# A helical minibinder against a cytokinin riboside 5'-monophosphate phosphoribohydrolase

The binder covered a surface of mixed character on this Methanobacteriaceae enzyme: a few β-strands, the loops beside them and one face of a neighboring helix. Aliphatic side chains and exposed backbone lay there among acidic and basic residues.

Target sequence: MKICLYGAGSKNIAEKYKKEAYELGKEIAKRNHQLVYGGGDTGIMGATSRGVIDNGGKVLGIAPEWMTDYEGLCKDCSRFIHTKTMDDRKTLFLKHSDAFIVAPGGIGTLDEFFEILTLRRLERHDKKIVIFNSHGFYNHLLSMMDFLFNEKVLVDNIYDMFHVANSIDEVFKYLED

Starting binder, 63 residues: MKSAEYFRLERQWYEVYYQLVDTPGLSGAERDRLDAREDELDRQMEEALERDAREDAARRARQ

Predicted structure:
């Protein structure tokens, strides 16, 4: 399957998250899946794509035409799509992917997560969404979602629309089920 | 190494992509045809990548 990864580009994210992201990428390749992602060569994005590429897997990078001037992009992707806008990038992530992994990241990663979750809630797709809770990275996000649920601003079945995985094996158990 | 066939397909893919994003007033039927064309080009590009990878591996084995 084609698996979209959302994750941090920041070099400064702790090494333990990058090490686990590399192993996630290795498993994507060994299980004969393909990576779809934002094309960055650092942080969680870089670690995951390197794990895939080092193990003979295919990688599709997607980034705006203008981002080449501002960020390091992976030169070893199997295919790279340059878009006119960020909105086109988000549309192509959905179009080119069968499932989504939300790896450790910041505001851009959460933007991508909430967008794909909202689209699932609105029945614009039925694709699987996994929060990869590497080393408990998303425990505070999950507490915030519980608070919002208890305040009655989330639909009753919101927790049916994504899965929280605490290990790489759990990620693939859910995606491959 | 990607082949000349891959790059021909990629150029056609971008032609379709820019029609989808730059054409105001596309009908639903025309959008559906362009989407189907883009999907077919994606499949052909994937096949070309697989073929190119096999040819690269064969070339490296001869060296």

The binder's first helix ran along target residues I81 to D88, while its second faced K95, H96, R79, S78 and K58. All structures here were computed, and every outcome describes predicted binding rather than a measurement. Each variant was built on, and compared with, the best design up to that point, called the parent. Changes always refer to binder residues.

## The S78 to D88 stretch

K2->Y gave a poorer predicted binder. In the parent, this lysine in the binder's N-terminal loop hydrogen-bonded to the backbone of target S78. Tyrosine only grazed target C77, S78 and R79, and new packing between binder W13 and target L92 apparently did not make up for the missing bond. The lysine stayed.

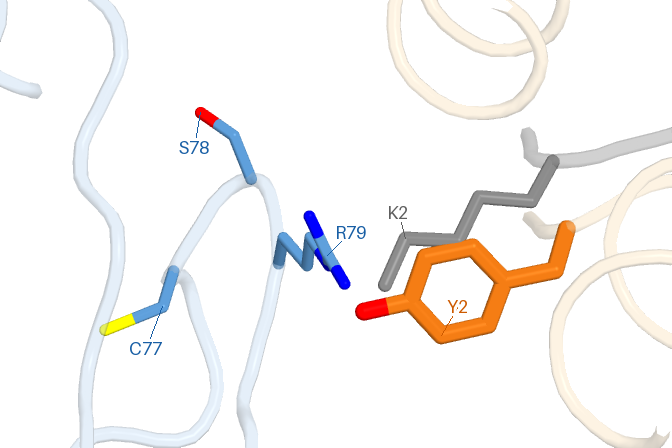
K2->Y beside target C77, S78 and R79, with the old side chain in gray, the new one in orange and target residues in blue. The close-ups each come from a single predicted structure, whose polar contacts are dashed; the description keeps to bonds found in a majority of the models.

W13->L was strongly disfavored by the calculation and was dropped. The tryptophan, on the first helix, had rested against target I81, and with leucine the binder could not be placed reliably. Leucine is also hydrophobic, so the likely shortfall was the reach and broad surface of the indole ring.

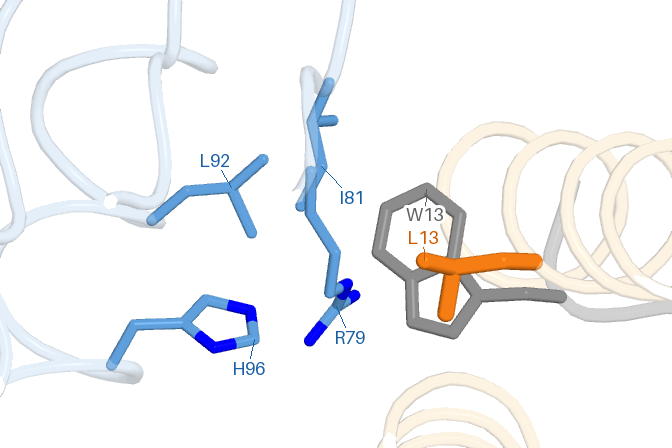
W13->L with target R79, I81, L92 and H96.

With Y17->M/E50->Q, the design was much less likely to bind, by the model. Binder Y17 had lain against target T83 and D88 while hydrogen-bonding to D88 and the K84 backbone, and binder E50, on the second helix, had formed a salt bridge with target K58. Methionine lacks the hydroxyl and glutamine the charge. No dependable complex emerged, and the two effects could not be separated. Neither change was kept.

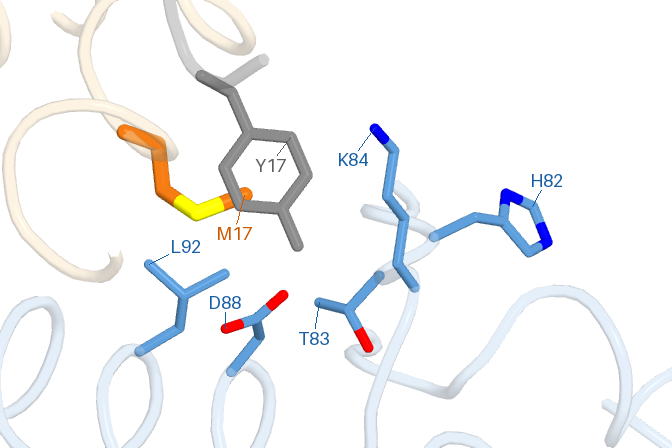
Y17->M among target H82, T83, K84, D88 and L92.

## The basic residues around the site

D22->E made no appreciable difference to the modelled interface. The aspartate on the first helix paired with target K84, and glutamate preserved that salt bridge while adding some packing against the lysine. Either acid seemed able to reach this flexible partner, and the parent was retained.

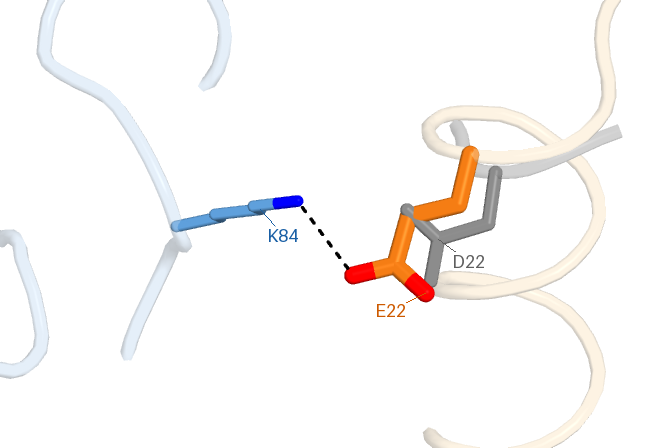
D22->E next to target K84.

The modelled interface deteriorated sharply with D42->G/M45->F, and the pair was discarded. On the second helix, D42 had made a salt bridge with target R79 and touched H96, while M45 lay against R79. The variant had no well-defined binding position. Glycine removes the charge and tends to loosen a helix, and phenylalanine is less adaptable than methionine, so either could have been responsible.

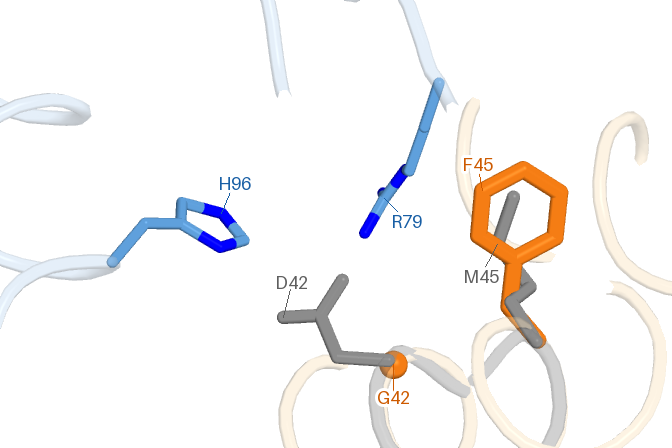
D42->G/M45->F near target R79 and H96, with the variant superimposed on the parent's pose.

Y17->R/D42->H/E50->Q produced a far poorer predicted binder and went no further. It replaced the tyrosine that bonded to target K84 and D88, along with the acids paired with target R79 and K58, and the model found no convincing placement. Adding positive charge and removing negative charge plausibly suited this basic surface badly, though no single change could be blamed.

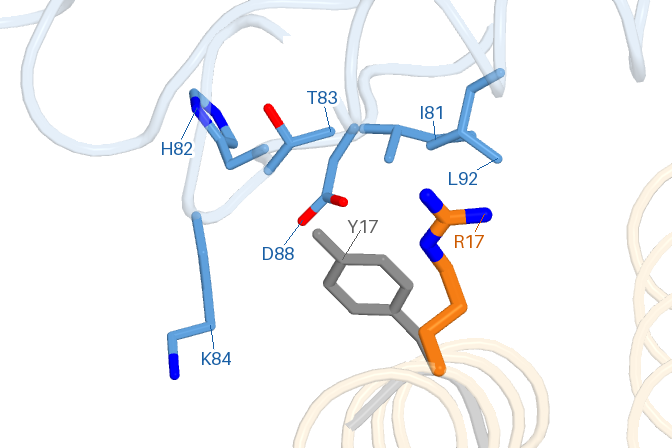
Y17->R near target I81, H82, T83, K84, D88 and L92, with the variant overlaid on the parent's pose.

E38->M/L49->Y was favored by the calculation and became the parent. Both positions lay on the second helix. Methionine gave up the glutamate's salt bridge to target K95 and hardly met that lysine, whereas tyrosine kept the leucine's contact with target S78 and extended to K58. The wider ring may have supplied the gain, but the changes were not tried separately.

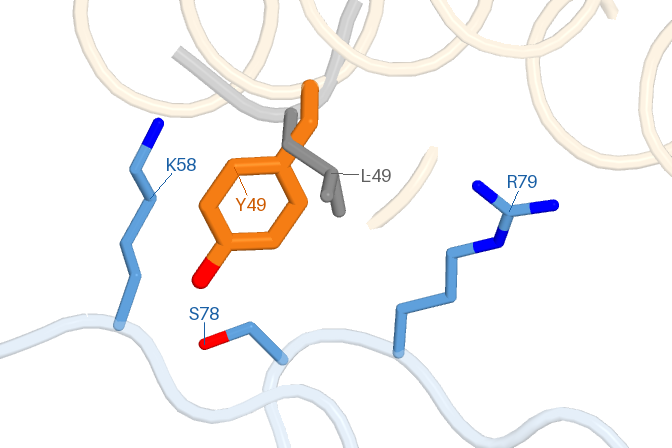
L49->Y with target K58, S78 and R79.

## The target helix and the K84 loop

V21->F improved the modelled interface and was carried forward. Valine, on the first helix, had scarcely reached target K84 and D88, but phenylalanine settled against D88, T91 and L92, probably covering helix surface that had been left open. Binder Y17 now also met target L92, and target K95 gained a salt bridge from binder D35 and packing from M38. The gain came despite the loss of binder Y18's hydrogen bond to target E65 and binder D42's contact with target H96.

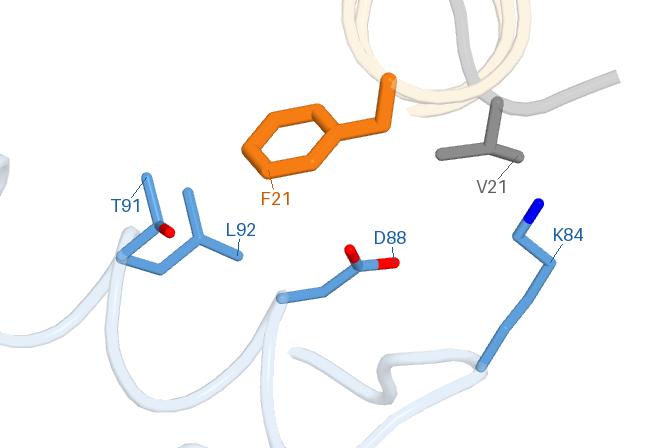
V21->F with target K84, D88, T91 and L92.

Y17->F/D35->V was expected to hurt binding badly and was not adopted. Phenylalanine retained the ring that had lain on target T83, D88 and L92, but lacked the hydroxyl for bonding to D88 and the K84 backbone. Valine removed the second helix's new salt bridge to target K95. The complex could no longer be modelled with confidence. Since earlier parents had managed without that bridge, the hydroxyl was the likelier cause, although this remained an inference.

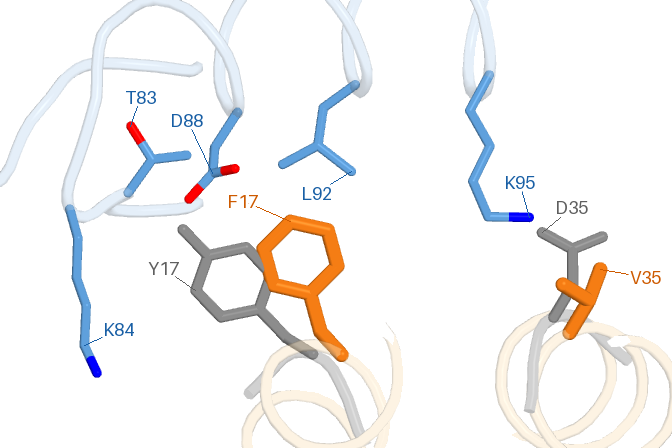
Y17->F/D35->V with target T83, K84, D88, L92 and K95.

F21->D left the design far less likely to bind, by the model, so phenylalanine stayed. Aspartate formed a salt bridge with target K84, but abandoned the packing on D88, T91 and L92 and put a negative charge close to D88. The binder's Y18 bond to target E65 returned, while the supporting contacts from binder Y17 to L92, and from D35 and M38 to K95, disappeared. Lost coverage and charge repulsion probably outweighed the new ion pair.

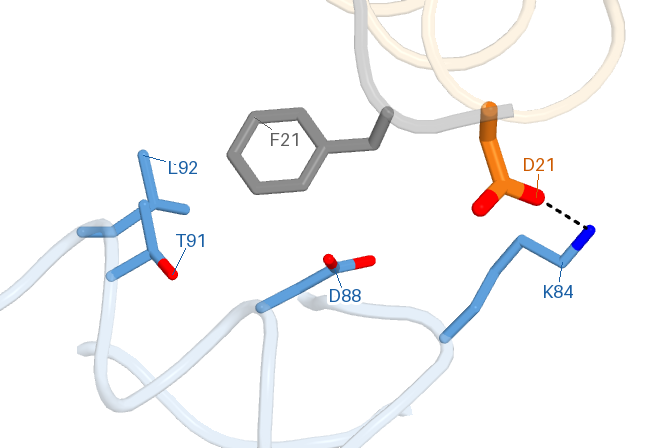
F21->D with target K84, D88, T91 and L92.

D22->Y made a better predicted binder, which took over as parent. The salt bridge to target K84 gave way to a ring lying against K84 and D88, with a hydrogen bond to D88. Binder Y17 lost its contact with target L92, and binder Y18 its contact with K84. Given that glutamate had changed little here, the position seemed to benefit from a side chain that could both cover the lysine and bond to the aspartate.

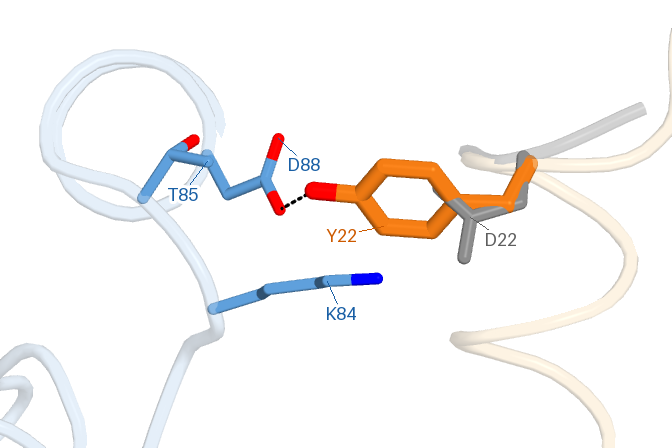
D22->Y with target K84, T85 and D88.

## Around S78, R79 and K84

Y6->R was disfavored by the calculation and was set aside. The tyrosine, early in the first helix, had only brushed target S78 and R79. Arginine hydrogen-bonded to the S78 backbone, but binder K2 lost its own bond to that backbone. One donor thus seemed merely to displace another, and the added positive charge near R79 may have been a cost.

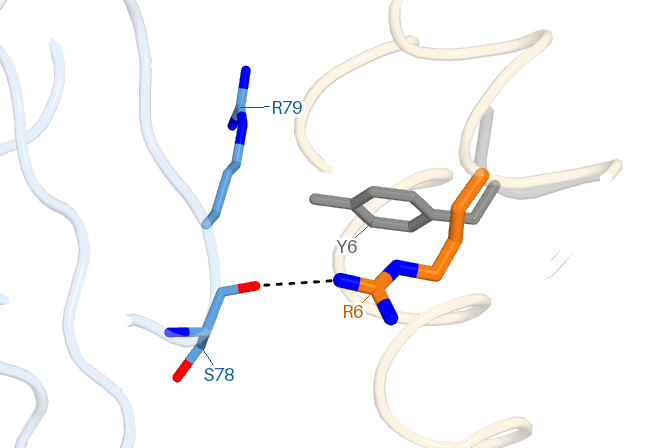
Y6->R beside target S78 and R79.

After Y18->T, the design was about as likely to bind as before, by the model. In this parent, the first-helix tyrosine was again hydrogen-bonded to target E65, whereas the shorter threonine made only a glancing contact with target K84. The bond had come and gone between models and evidently contributed little. The parent kept its tyrosine.

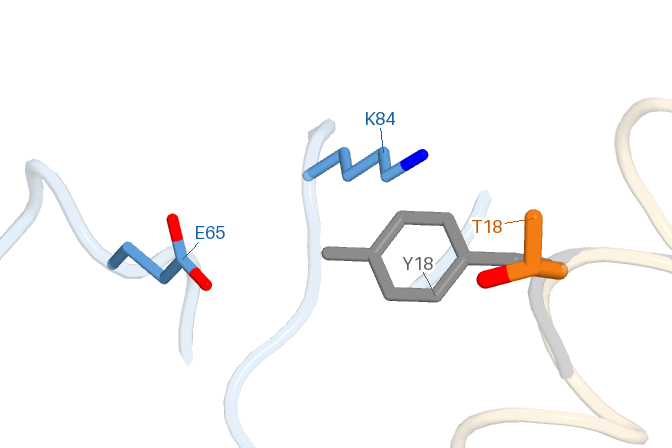
Y18->T with target E65 and K84.

Y22->H/M45->L/E46->W was expected to help, and all three changes were carried forward. Histidine preserved the packing on target K84 and the hydrogen bond to D88, though not the packing on D88, and leucine lay against target R79 as methionine had. On the second helix, E46 had hydrogen-bonded to target Q34 and paired with K58, whereas tryptophan spread across Q34, K58, L60, S78 and R79. Binder Y6 also came to rest on R79, and binder Y18 on K84. The indole's coverage of the strands was the most plausible source of the gain, but no variant isolated it.

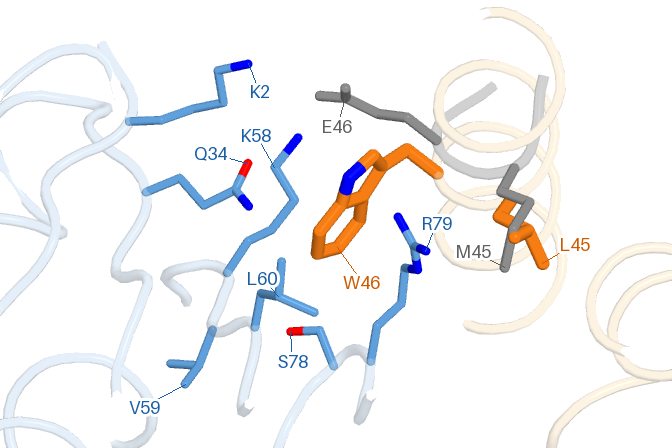
M45->L/E46->W with target K2, Q34, K58, V59, L60, S78 and R79.

The calculation strongly disfavored F21->M/D42->G/L45->F, and the parent stood. The changes removed the ring on target D88, T91 and L92, deleted the aspartate that paired with R79 and once again touched H96, and put a bulkier residue beside R79. The binder's placement became uncertain. G42 and F45 had already fared badly together, so this said little about methionine at 21.

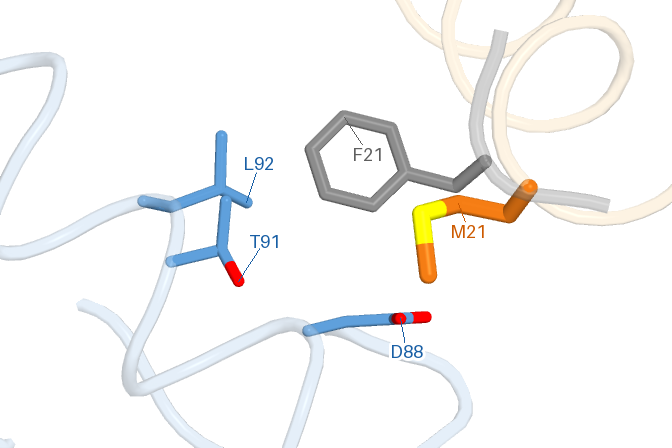
F21->M near target D88, T91 and L92, with the variant superimposed on the parent's pose.

L45->P caused a large deterioration in the modelled interface and was not kept. Proline still lay against target R79, as leucine had. Binder E10 even gained packing and a salt bridge with R79, and binder Y17 regained target L92, so the contacts did not explain the result. Proline lacks a backbone amide hydrogen and probably strained the second helix.

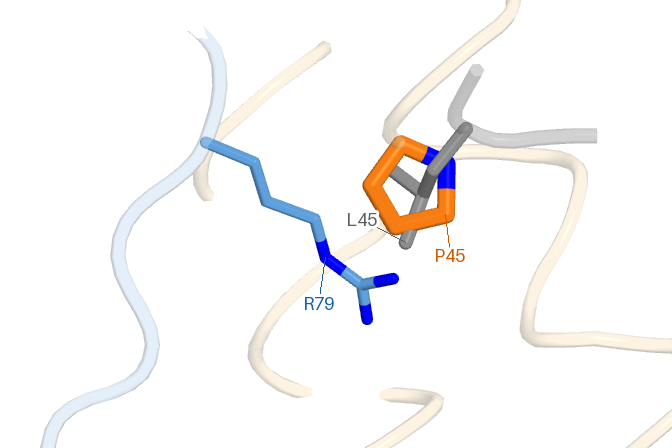
L45->P against target R79.

## The complex as a whole

The best design carried V21->F/D22->H/E38->M/M45->L/E46->W/L49->Y. It was a far better predicted binder than the starting design, and its interface was modelled with confidence.

Final binder: MKSAEYFRLERQWYEVYYQLFHTPGLSGAERDRLDARMDELDRQLWEAYERDAREDAARRARQ

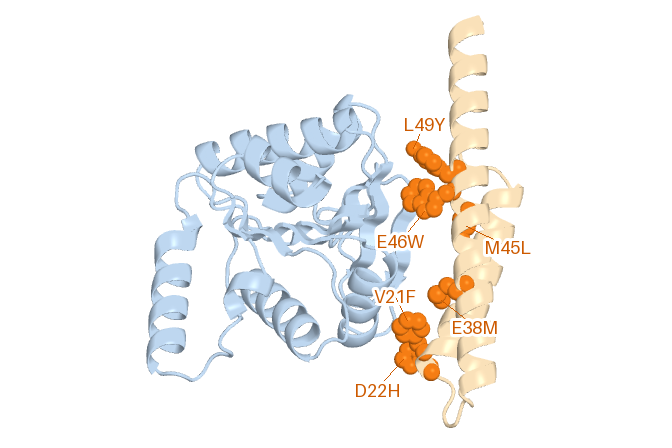
The final complex, with the target in pale blue, the binder in pale orange and side chains that differ from the start as orange spheres.

## What the target wanted from a binder

On the first helix, the predictions favored large aromatic side chains: W13 over target I81 and L92, and F21 over target D88, T91 and L92. They also appeared to favor Y17, whose hydroxyl could bond to target D88 and the K84 backbone, though it was only ever replaced alongside other residues. Position 22 did best with a ring able to cover target K84 and hydrogen-bond to D88. Binder K2 was preferred as the donor to the target's S78 backbone, and position 18 tolerated a smaller residue.

On the second helix, the favored designs combined W46 and Y49 over the target's K58 and S78 region with a flexible or aliphatic residue, methionine or leucine, at 45. They retained acids opposite the target's basic residues: D35 and D39 at K95, D42 at R79 and E50 at K58. These acids were not tested singly, and other salt bridges, from positions 22, 38 and 46, were given up in variants that improved.

The predictions argued against leucine at 13, an acid at 21 beside target D88, an arginine at 6 competing with binder K2, and proline at 45. They also disfavored every combination that removed Y17 or D42.